The target is the twitching motility protein PilT from Nocardiopsis.

Target sequence: MTVLRPRGLILDAGALLQAEDKPNGEVWTYCLQEVEAGRRPLLPAAVLAQVWRGGSRQAGLARVVKVTEVLDFGEDDAKRVGAMLGVSGTCDVVDATVVHASMRTRYAVVTSDPGDISAIGNALNYRVPLITV

Starting nanobody, numbered sequentially along its chain: QVQLQESGGGLVQPGGSLRLSCAASGSTLSKNYNGWYRQDPGKGRELVALIFPKGDTHYAGSVKGRFTISRDNAKNTVYLEMSSLKPEDTAVYYCNAKFFISYNRAENFWGQGTQVTVSS

Computed backbone of the complex, before any changes:
């Protein structure tokens, strides 16, 4: 039986913060591997808002952002995420946005806190592919 | 149709320097991710250096501080300047250009390779 690895990556705030702390660590390595495979990691704009401060100390984070495709958050996204929060009984808009991106693409979420992500997915009958960092 | 042509390889003594060139036709390299890869016989290609569309660069740990990737947009050419060469750098070096059509679709182009031999 052939097991297929999840293809494609979505980065959450914990992943970006680890890339800031460890500029040449595993998050950067995953991003390079995706670019080599012909894919850009996905980054919900709301996740970027959680971590971006614009200071020079964020060079490692900025480098990761430059190789990502930043996903807009428009009215349709907001309504769908809001419905997801209602169904899941949760209130974290950004985590729900990350789960939503995974549901649309089947991409794996790179996260330092897989429990929060998986809880939202499970409430929506979706097993989020996860890479814990 | 995109074509990449490498040049500048050869035989060099340890500690020496070489400059590899990769001239492109059929695509504007400044819109691409450009890279140099190298390959030993019987092994897969390993990344040596990348230059991104906006000019940011990345290097493999084994070459950082010794190799420099650059791009001349007017000549549509990517370079790899190699210094402090070691026998371990002996390989066929390939130029790569990757153009993203969308976040999950990229066209990937390779040159035919140029041999670098670092011999004691």
């Amino acid at each position: 039986m052939t097991v297929l690895r999840p293809r494609g990556l979505i980065l959450d705030a914990g992943a970006l913060l680890q890339a800031e702390d460890k500029p040449n660590g595993e998050v950067w390595t995953y991003c390079l591997q995706e670019v080599e495979a012909g894919r850009r990691p996905l980054l919900p704009a709301a996740v970027l808002a959680q971590v971006w401060r614009g200071g020079s100390r964020q060079a490692g984070l900025a480098r990761v952002v430059k190789v990502t495709e930043v996903l807009d958050f428009g009215e349709d996204d907001a309504k769908r995420v809001g419905a997801m929060l209602g169904v899941s009984g949760t209130c974290d808009v950004v985590d729900a946005t990350v789960v939503h991106a995974s549901m649309r693409t089947r991409y794996a979420v790179v996260t330092s806190d897989p429990g929060d992500i998986s809880a939202i997915g499970n409430a929506l009958n979706y097993r989020v592919p996860l890479i814990t960092v | 149709q995109v074509q990449l042509q490498e040049s500048g390889g050869g035989l060099v003594q340890p500690g020496g320097s070489l400059r590899l060139s990769c001239a492109a036709s059929g695509s504007t390299l400044s819109k691409n991710y450009n890279g140099w890869y190298r390959q030993d016989p019987g092994k897969g290609r390993e990344l040596v250096a990348l230059i991104f569309p906006k000019g940011d660069t990345h290097y493999a740990g084994s070459v950082k501080g010794r190799f420099t990737i650059s791009r001349d947009n007017a000549k549509n050419t990517v370079y790899l300047e190699m210094s402090s060469l070691k026998p371990e750098d002996t390989a066929v070096y390939y130029c790569n250009a990757k153009f993203f059509i969308s976040y999950n679709r990229a066209e990937n182009f390779w040159g035919q390779g140029t041999q670098v031999t670092v011999s004691s």

All structures and effects on binding described here are computed predictions, not measurements.

## Step 1: Proline and asparagine in CDR3

What happens if the binder's CDR3 takes two mutations, Phe100 to Pro and Tyr103 to Asn?

Prediction: The variant ranks worse than the start, which remains the running best. Phe100 lies against the target's Val35, Gly38, Arg39 and Arg40. Tyr103 rests on target Leu42, Glu69 and Tyr107 and forms a backbone-to-backbone hydrogen bond with Arg40. Without both rings, the binder cannot be placed reliably.

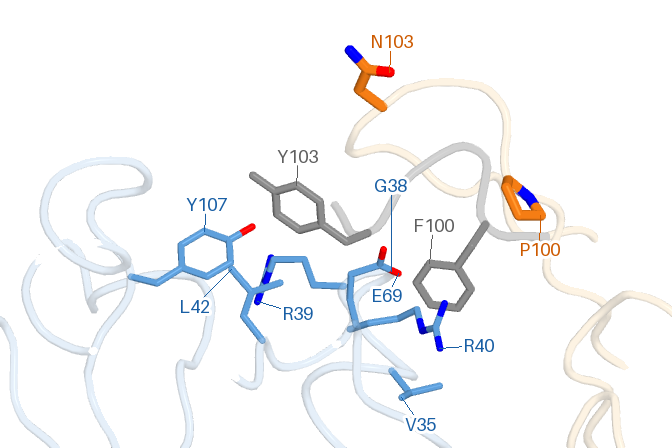
Phe100 to Pro and Tyr103 to Asn, overlaid on the earlier pose, with old side chains gray, new ones orange, and target residues including Val35, Arg40 and Tyr107 blue. Each close-up shows one of several predicted models, with close polar atoms joined by dashes; the discussion ignores those that don't recur across predictions.

## Step 2: Leucine at 100

How does Phe100 to Leu fare on its own?

Prediction: It is expected to be a weaker binder than the start. No dependable pose emerges, although leucine is also hydrophobic. This suggests that the target's Gly38 to Arg40 loop favors a broad, flat ring over a smaller, branched chain.

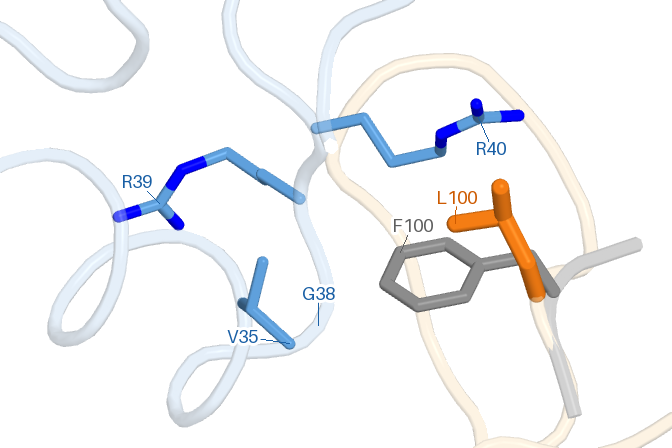
Phe100 to Leu, overlaid on the earlier pose beside target Val35, Gly38, Arg39 and Arg40.

## Step 3: Positions 33 and 56

What about Tyr33 to Trp in CDR1, with Asp56 to Gln in CDR2?

Prediction: The pair is predicted to destabilize the complex. Tyr33 touches target Val35, and Asp56 forms a salt bridge with target Lys66. The variant's placement is uncertain, and either the added bulk or the lost charge could be responsible.

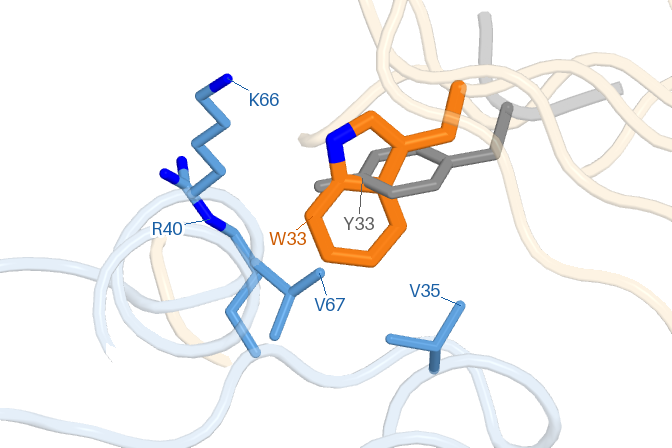
Tyr33 to Trp, with target Val35, Arg40, Lys66 and Val67.

## Step 4: Histidine at 98

What does Lys98 to His do in CDR3?

Prediction: This design is predicted to bind worse. Lys98 runs along target Val35 and Glu36 and donates a hydrogen bond to the Glu36 backbone. Histidine, shorter and mostly neutral, probably cannot do the same, though there is no trustworthy pose to confirm it.

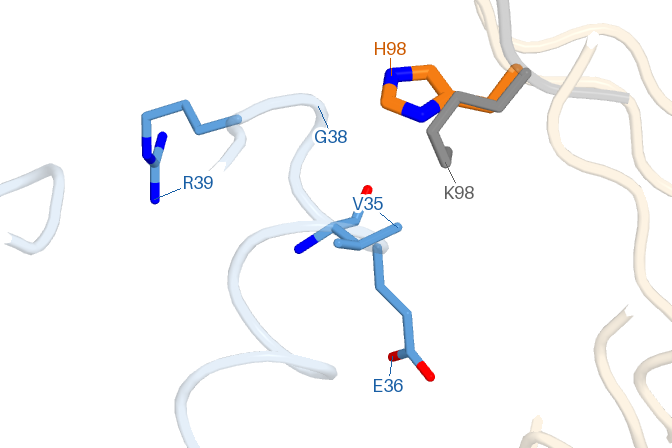
Lys98 to His, overlaid on the earlier pose near target Val35 and Glu36.

## Step 5: Two amides in CDR3

How does Phe100 to Gln work alongside Tyr103 to Asn?

Prediction: It ranks worse, so the start is still the running best. The binder again finds no clear position. Glutamine avoids proline's backbone constraint, so lost aromatic packing is the simplest explanation covering both this result and step 1.

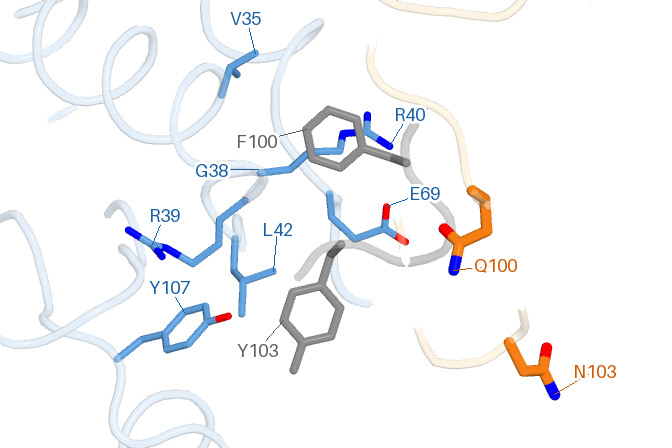
Phe100 to Gln and Tyr103 to Asn, overlaid on the earlier pose near target Val35, Arg40, Leu42 and Tyr107.

## Step 6: Positions 33 and 107

What follows from changing the binder's Tyr33 to Phe and, in CDR3, its Glu107 to Leu?

Prediction: The modelled interface improves, and both mutations enter the running best. Phe33 keeps the contact with target Val35 and adds Val67, while the binder's Phe52 gains target Arg63. A ring without a hydroxyl may sit more comfortably between two valines. Neither Glu107 nor Leu107 makes lasting contact with the target, but the two mutations' effects cannot be separated.

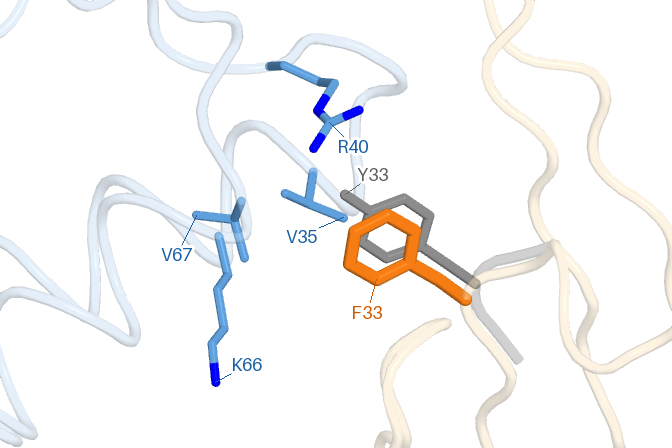
Tyr33 to Phe, with target Val35, Arg40, Lys66 and Val67.

## Step 7: Tryptophan and valine in CDR3

Suppose one side chain grows, Phe100 to Trp, while another shrinks, Tyr103 to Val. What then?

Prediction: The variant ranks far worse than the running best, and its binding mode is unresolved. Tryptophan may be too large for the spot Phe100 occupies, and valine may be too short to cover target Leu42, Glu69 and Tyr107.

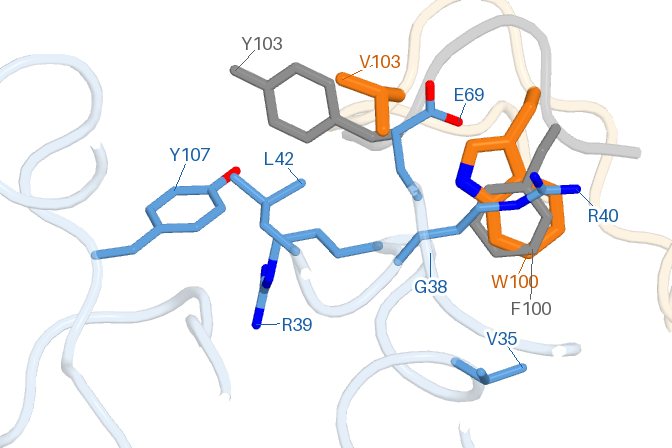
Phe100 to Trp and Tyr103 to Val, near target Val35, Arg40, Leu42, Glu69 and Tyr107.

## Step 8: Two threonines in CDR3

Where do Phe100 to Thr and Arg105 to Thr leave the design?

Prediction: A far weaker binder is expected, with no reliable placement. Arg105 only grazes target Gly38, whereas Phe100 lies along that loop. Given step 2, losing the ring is the likelier cause, though Arg105 may also matter.

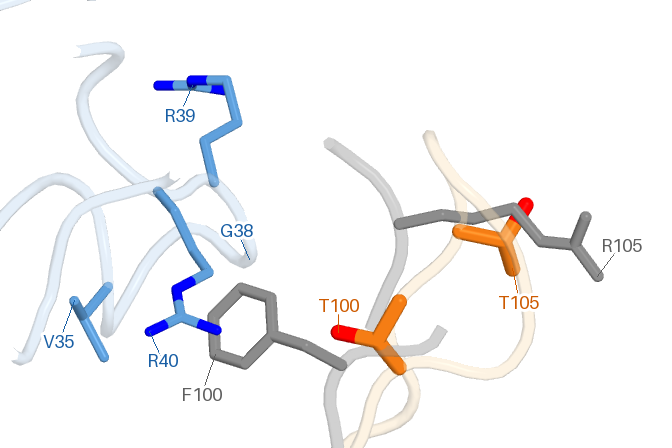
Phe100 to Thr and Arg105 to Thr, overlaid on the earlier pose beside target Val35, Gly38, Arg39 and Arg40.

## Step 9: Isoleucine at 52

What happens when a CDR2 ring becomes a branched chain, Phe52 to Ile?

Prediction: The design is predicted to bind far better and becomes the running best. Phe52 touches target Trp28, Arg63 and Val67, while Ile52 sits against Lys66 and Val67. Its neighbours also engage: Lys54 meets target Lys66, Asp56 meets target Arg63, and Thr57 makes a backbone hydrogen bond to that arginine. The smaller side chain plausibly lets CDR2 settle closer to this helix.

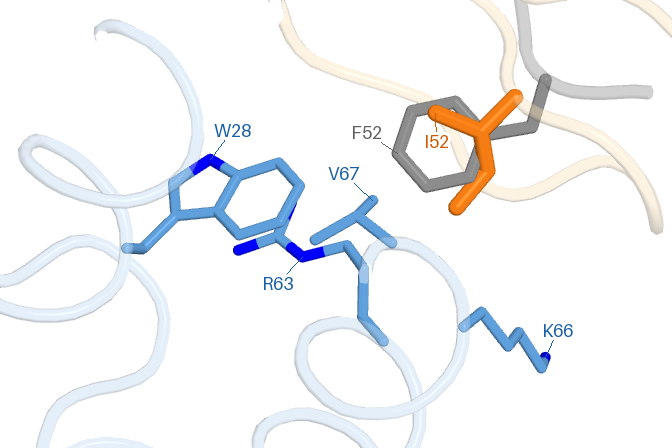
Phe52 to Ile, with target Trp28, Arg63, Lys66 and Val67.

## Step 10: Positions 57 and 100

How does the complex respond to Thr57 to Asn in CDR2, with Phe100 to Tyr?

Prediction: The modelled interface deteriorates, and neither mutation is kept. Tyr100 stays on the target loop and gains a hydrogen bond to the backbone of target Val35. However, Asn57 loses the hydrogen bond to target Arg63, and Asp56 loses its contacts with target Arg63 and Lys66, salt bridge included. The CDR2 losses seem to outweigh the new bond.

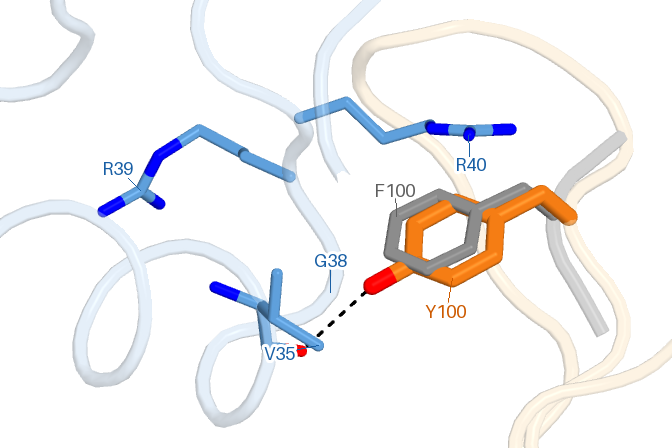
Phe100 to Tyr, with target Val35, Gly38, Arg39 and Arg40.

## Step 11: Two tryptophans

What comes of Phe33 to Trp together with Ile52 to Trp?

Prediction: They are predicted to destabilize the complex greatly. Trp33 touches the same target valines as Phe33, while Trp52 keeps target Val67 but trades Lys66 for Trp28. The contacts that binder Lys54, Asp56 and Thr57 gained in step 9 disappear, supporting the idea that a ring at 52 holds CDR2 away.

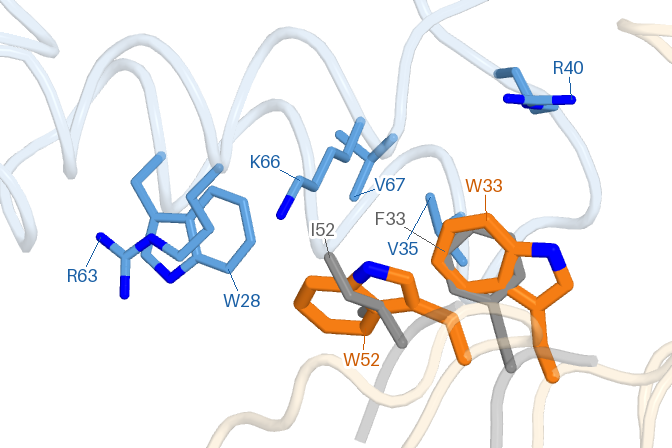
Phe33 to Trp and Ile52 to Trp, near target Trp28, Val35, Arg63, Lys66 and Val67.

## Step 12: Positions 34 and 108

What is the effect of Asn34 to Thr in CDR1, with Asn108 to Asp in CDR3?

Prediction: The variant ranks better and becomes the running best. Neither position touches the target consistently, before or after, so contacts do not explain the gain.

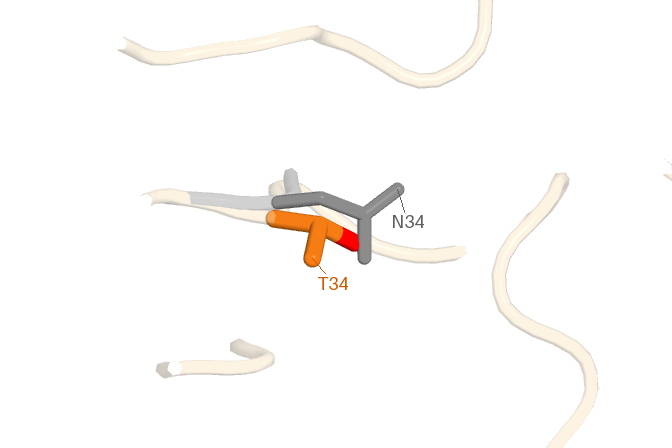
Asn34 to Thr, with no target residue near enough to draw.

## Step 13: Positions 104 and 106

How do two larger CDR3 side chains fare, Asn104 to Trp and Ala106 to Asn?

Prediction: The design is predicted to bind worse than the running best. Like the asparagine it replaces, Trp104 only brushes target Gly38, Arg39 and Tyr107. Ala106 skims target Gly38, whereas Asn106 presses against it and hydrogen-bonds to its backbone. These contacts leave the decline unexplained.

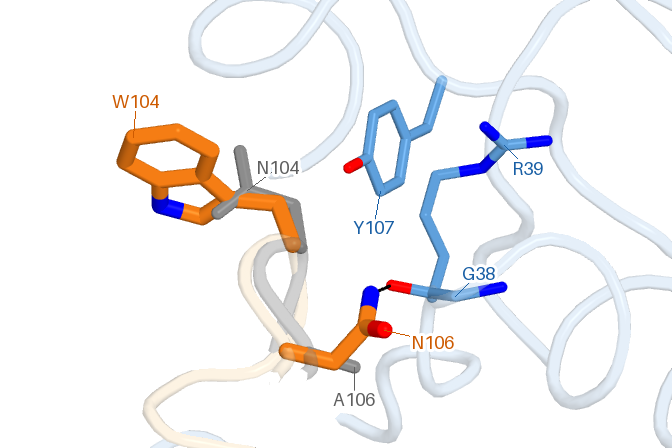
Asn104 to Trp and Ala106 to Asn, with target Gly38, Arg39 and Tyr107.

## Step 14: Tyrosine at 33, alanine at 52

What if Phe33 to Tyr is combined with Ile52 to Ala?

Prediction: The pair ranks far worse and is dropped. Phe33 and Ile52 both lean on target Val67, but their replacements yield no convincing pose. Restoring the hydroxyl while cutting position 52 to a methyl group may leave too little nonpolar contact there.

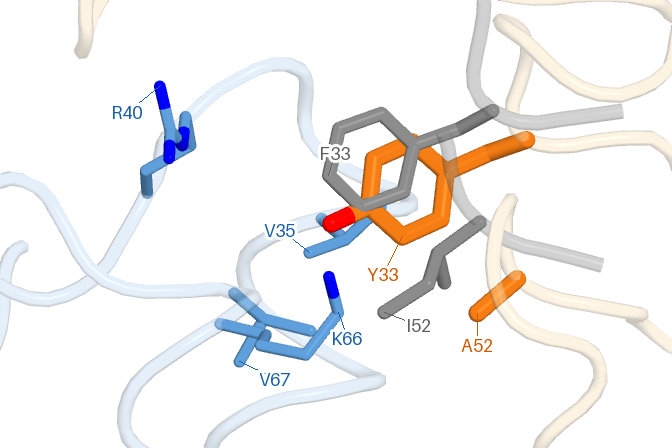
Phe33 to Tyr and Ile52 to Ala, with target Val35, Arg40, Lys66 and Val67.

## Step 15: Positions 50 and 98

What results from Leu50 to Val in CDR2, with Lys98 to Asn?

Prediction: This is expected to be a far weaker binder, so the running best stands. The variant cannot be positioned with confidence. Leu50 scarcely reaches target Leu32, so the likelier cost is losing lysine's reach to the target's Glu36 backbone, consistent with step 4.

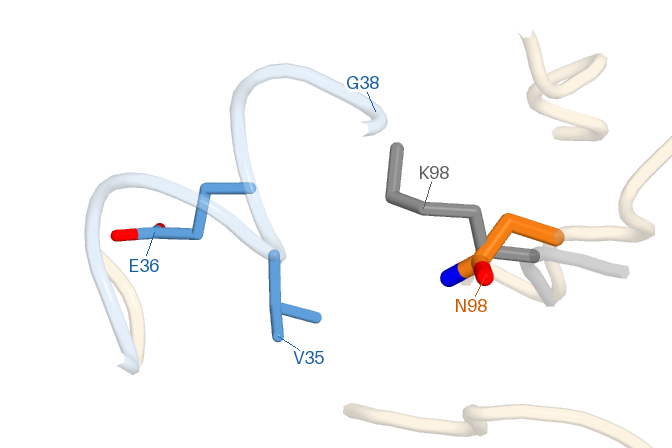
Lys98 to Asn, overlaid on the earlier pose beside target Val35, Glu36 and Gly38.

## What this target wants

The best design overall comes from step 12 and ranks far better than the start. It carries Tyr33 to Phe, Asn34 to Thr, Phe52 to Ile, Glu107 to Leu and Asn108 to Asp.

Its sequence: QVQLQESGGGLVQPGGSLRLSCAASGSTLSKNFTGWYRQDPGKGRELVALIIPKGDTHYAGSVKGRFTISRDNAKNTVYLEMSSLKPEDTAVYYCNAKFFISYNRALDFWGQGTQVTVSS

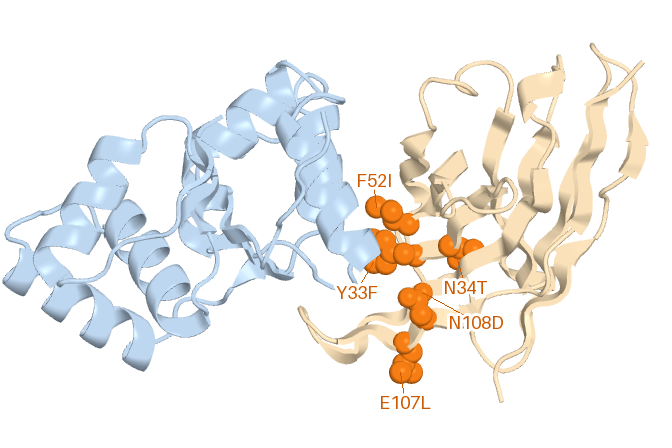
The whole final complex, with the target pale blue, the binder pale orange and side chains that differ from the start as orange spheres.

In CDR3, the predictions favor a long hydrogen-bond donor, Lys98, at target Glu36, and a plain aromatic ring, Phe100, against target Val35 and the nearby loop. They also favor keeping Tyr103 over target Leu42, Glu69 and Tyr107, although it is only ever changed alongside Phe100.

Around target Val67, they favor nonpolar side chains of moderate size: Phe33 and, with the clearest evidence, Ile52. Beside these, binder Lys54, Asp56 and Thr57 engage target Arg63 and Lys66, with the aspartate supplying a complementary charge. The confidently modelled final interface also has His58 on target Trp28 and Leu32, framework Leu47 on target Leu32 and Glu36, and framework Tyr37 hydrogen-bonded to that glutamate.

The predictions disfavor replacing Lys98 or Phe100, placing a ring at 52, and combinations that shrink 52 to alanine or loosen CDR2. An added hydrogen bond does not guarantee a better rank, and mutations without steady target contact can still count.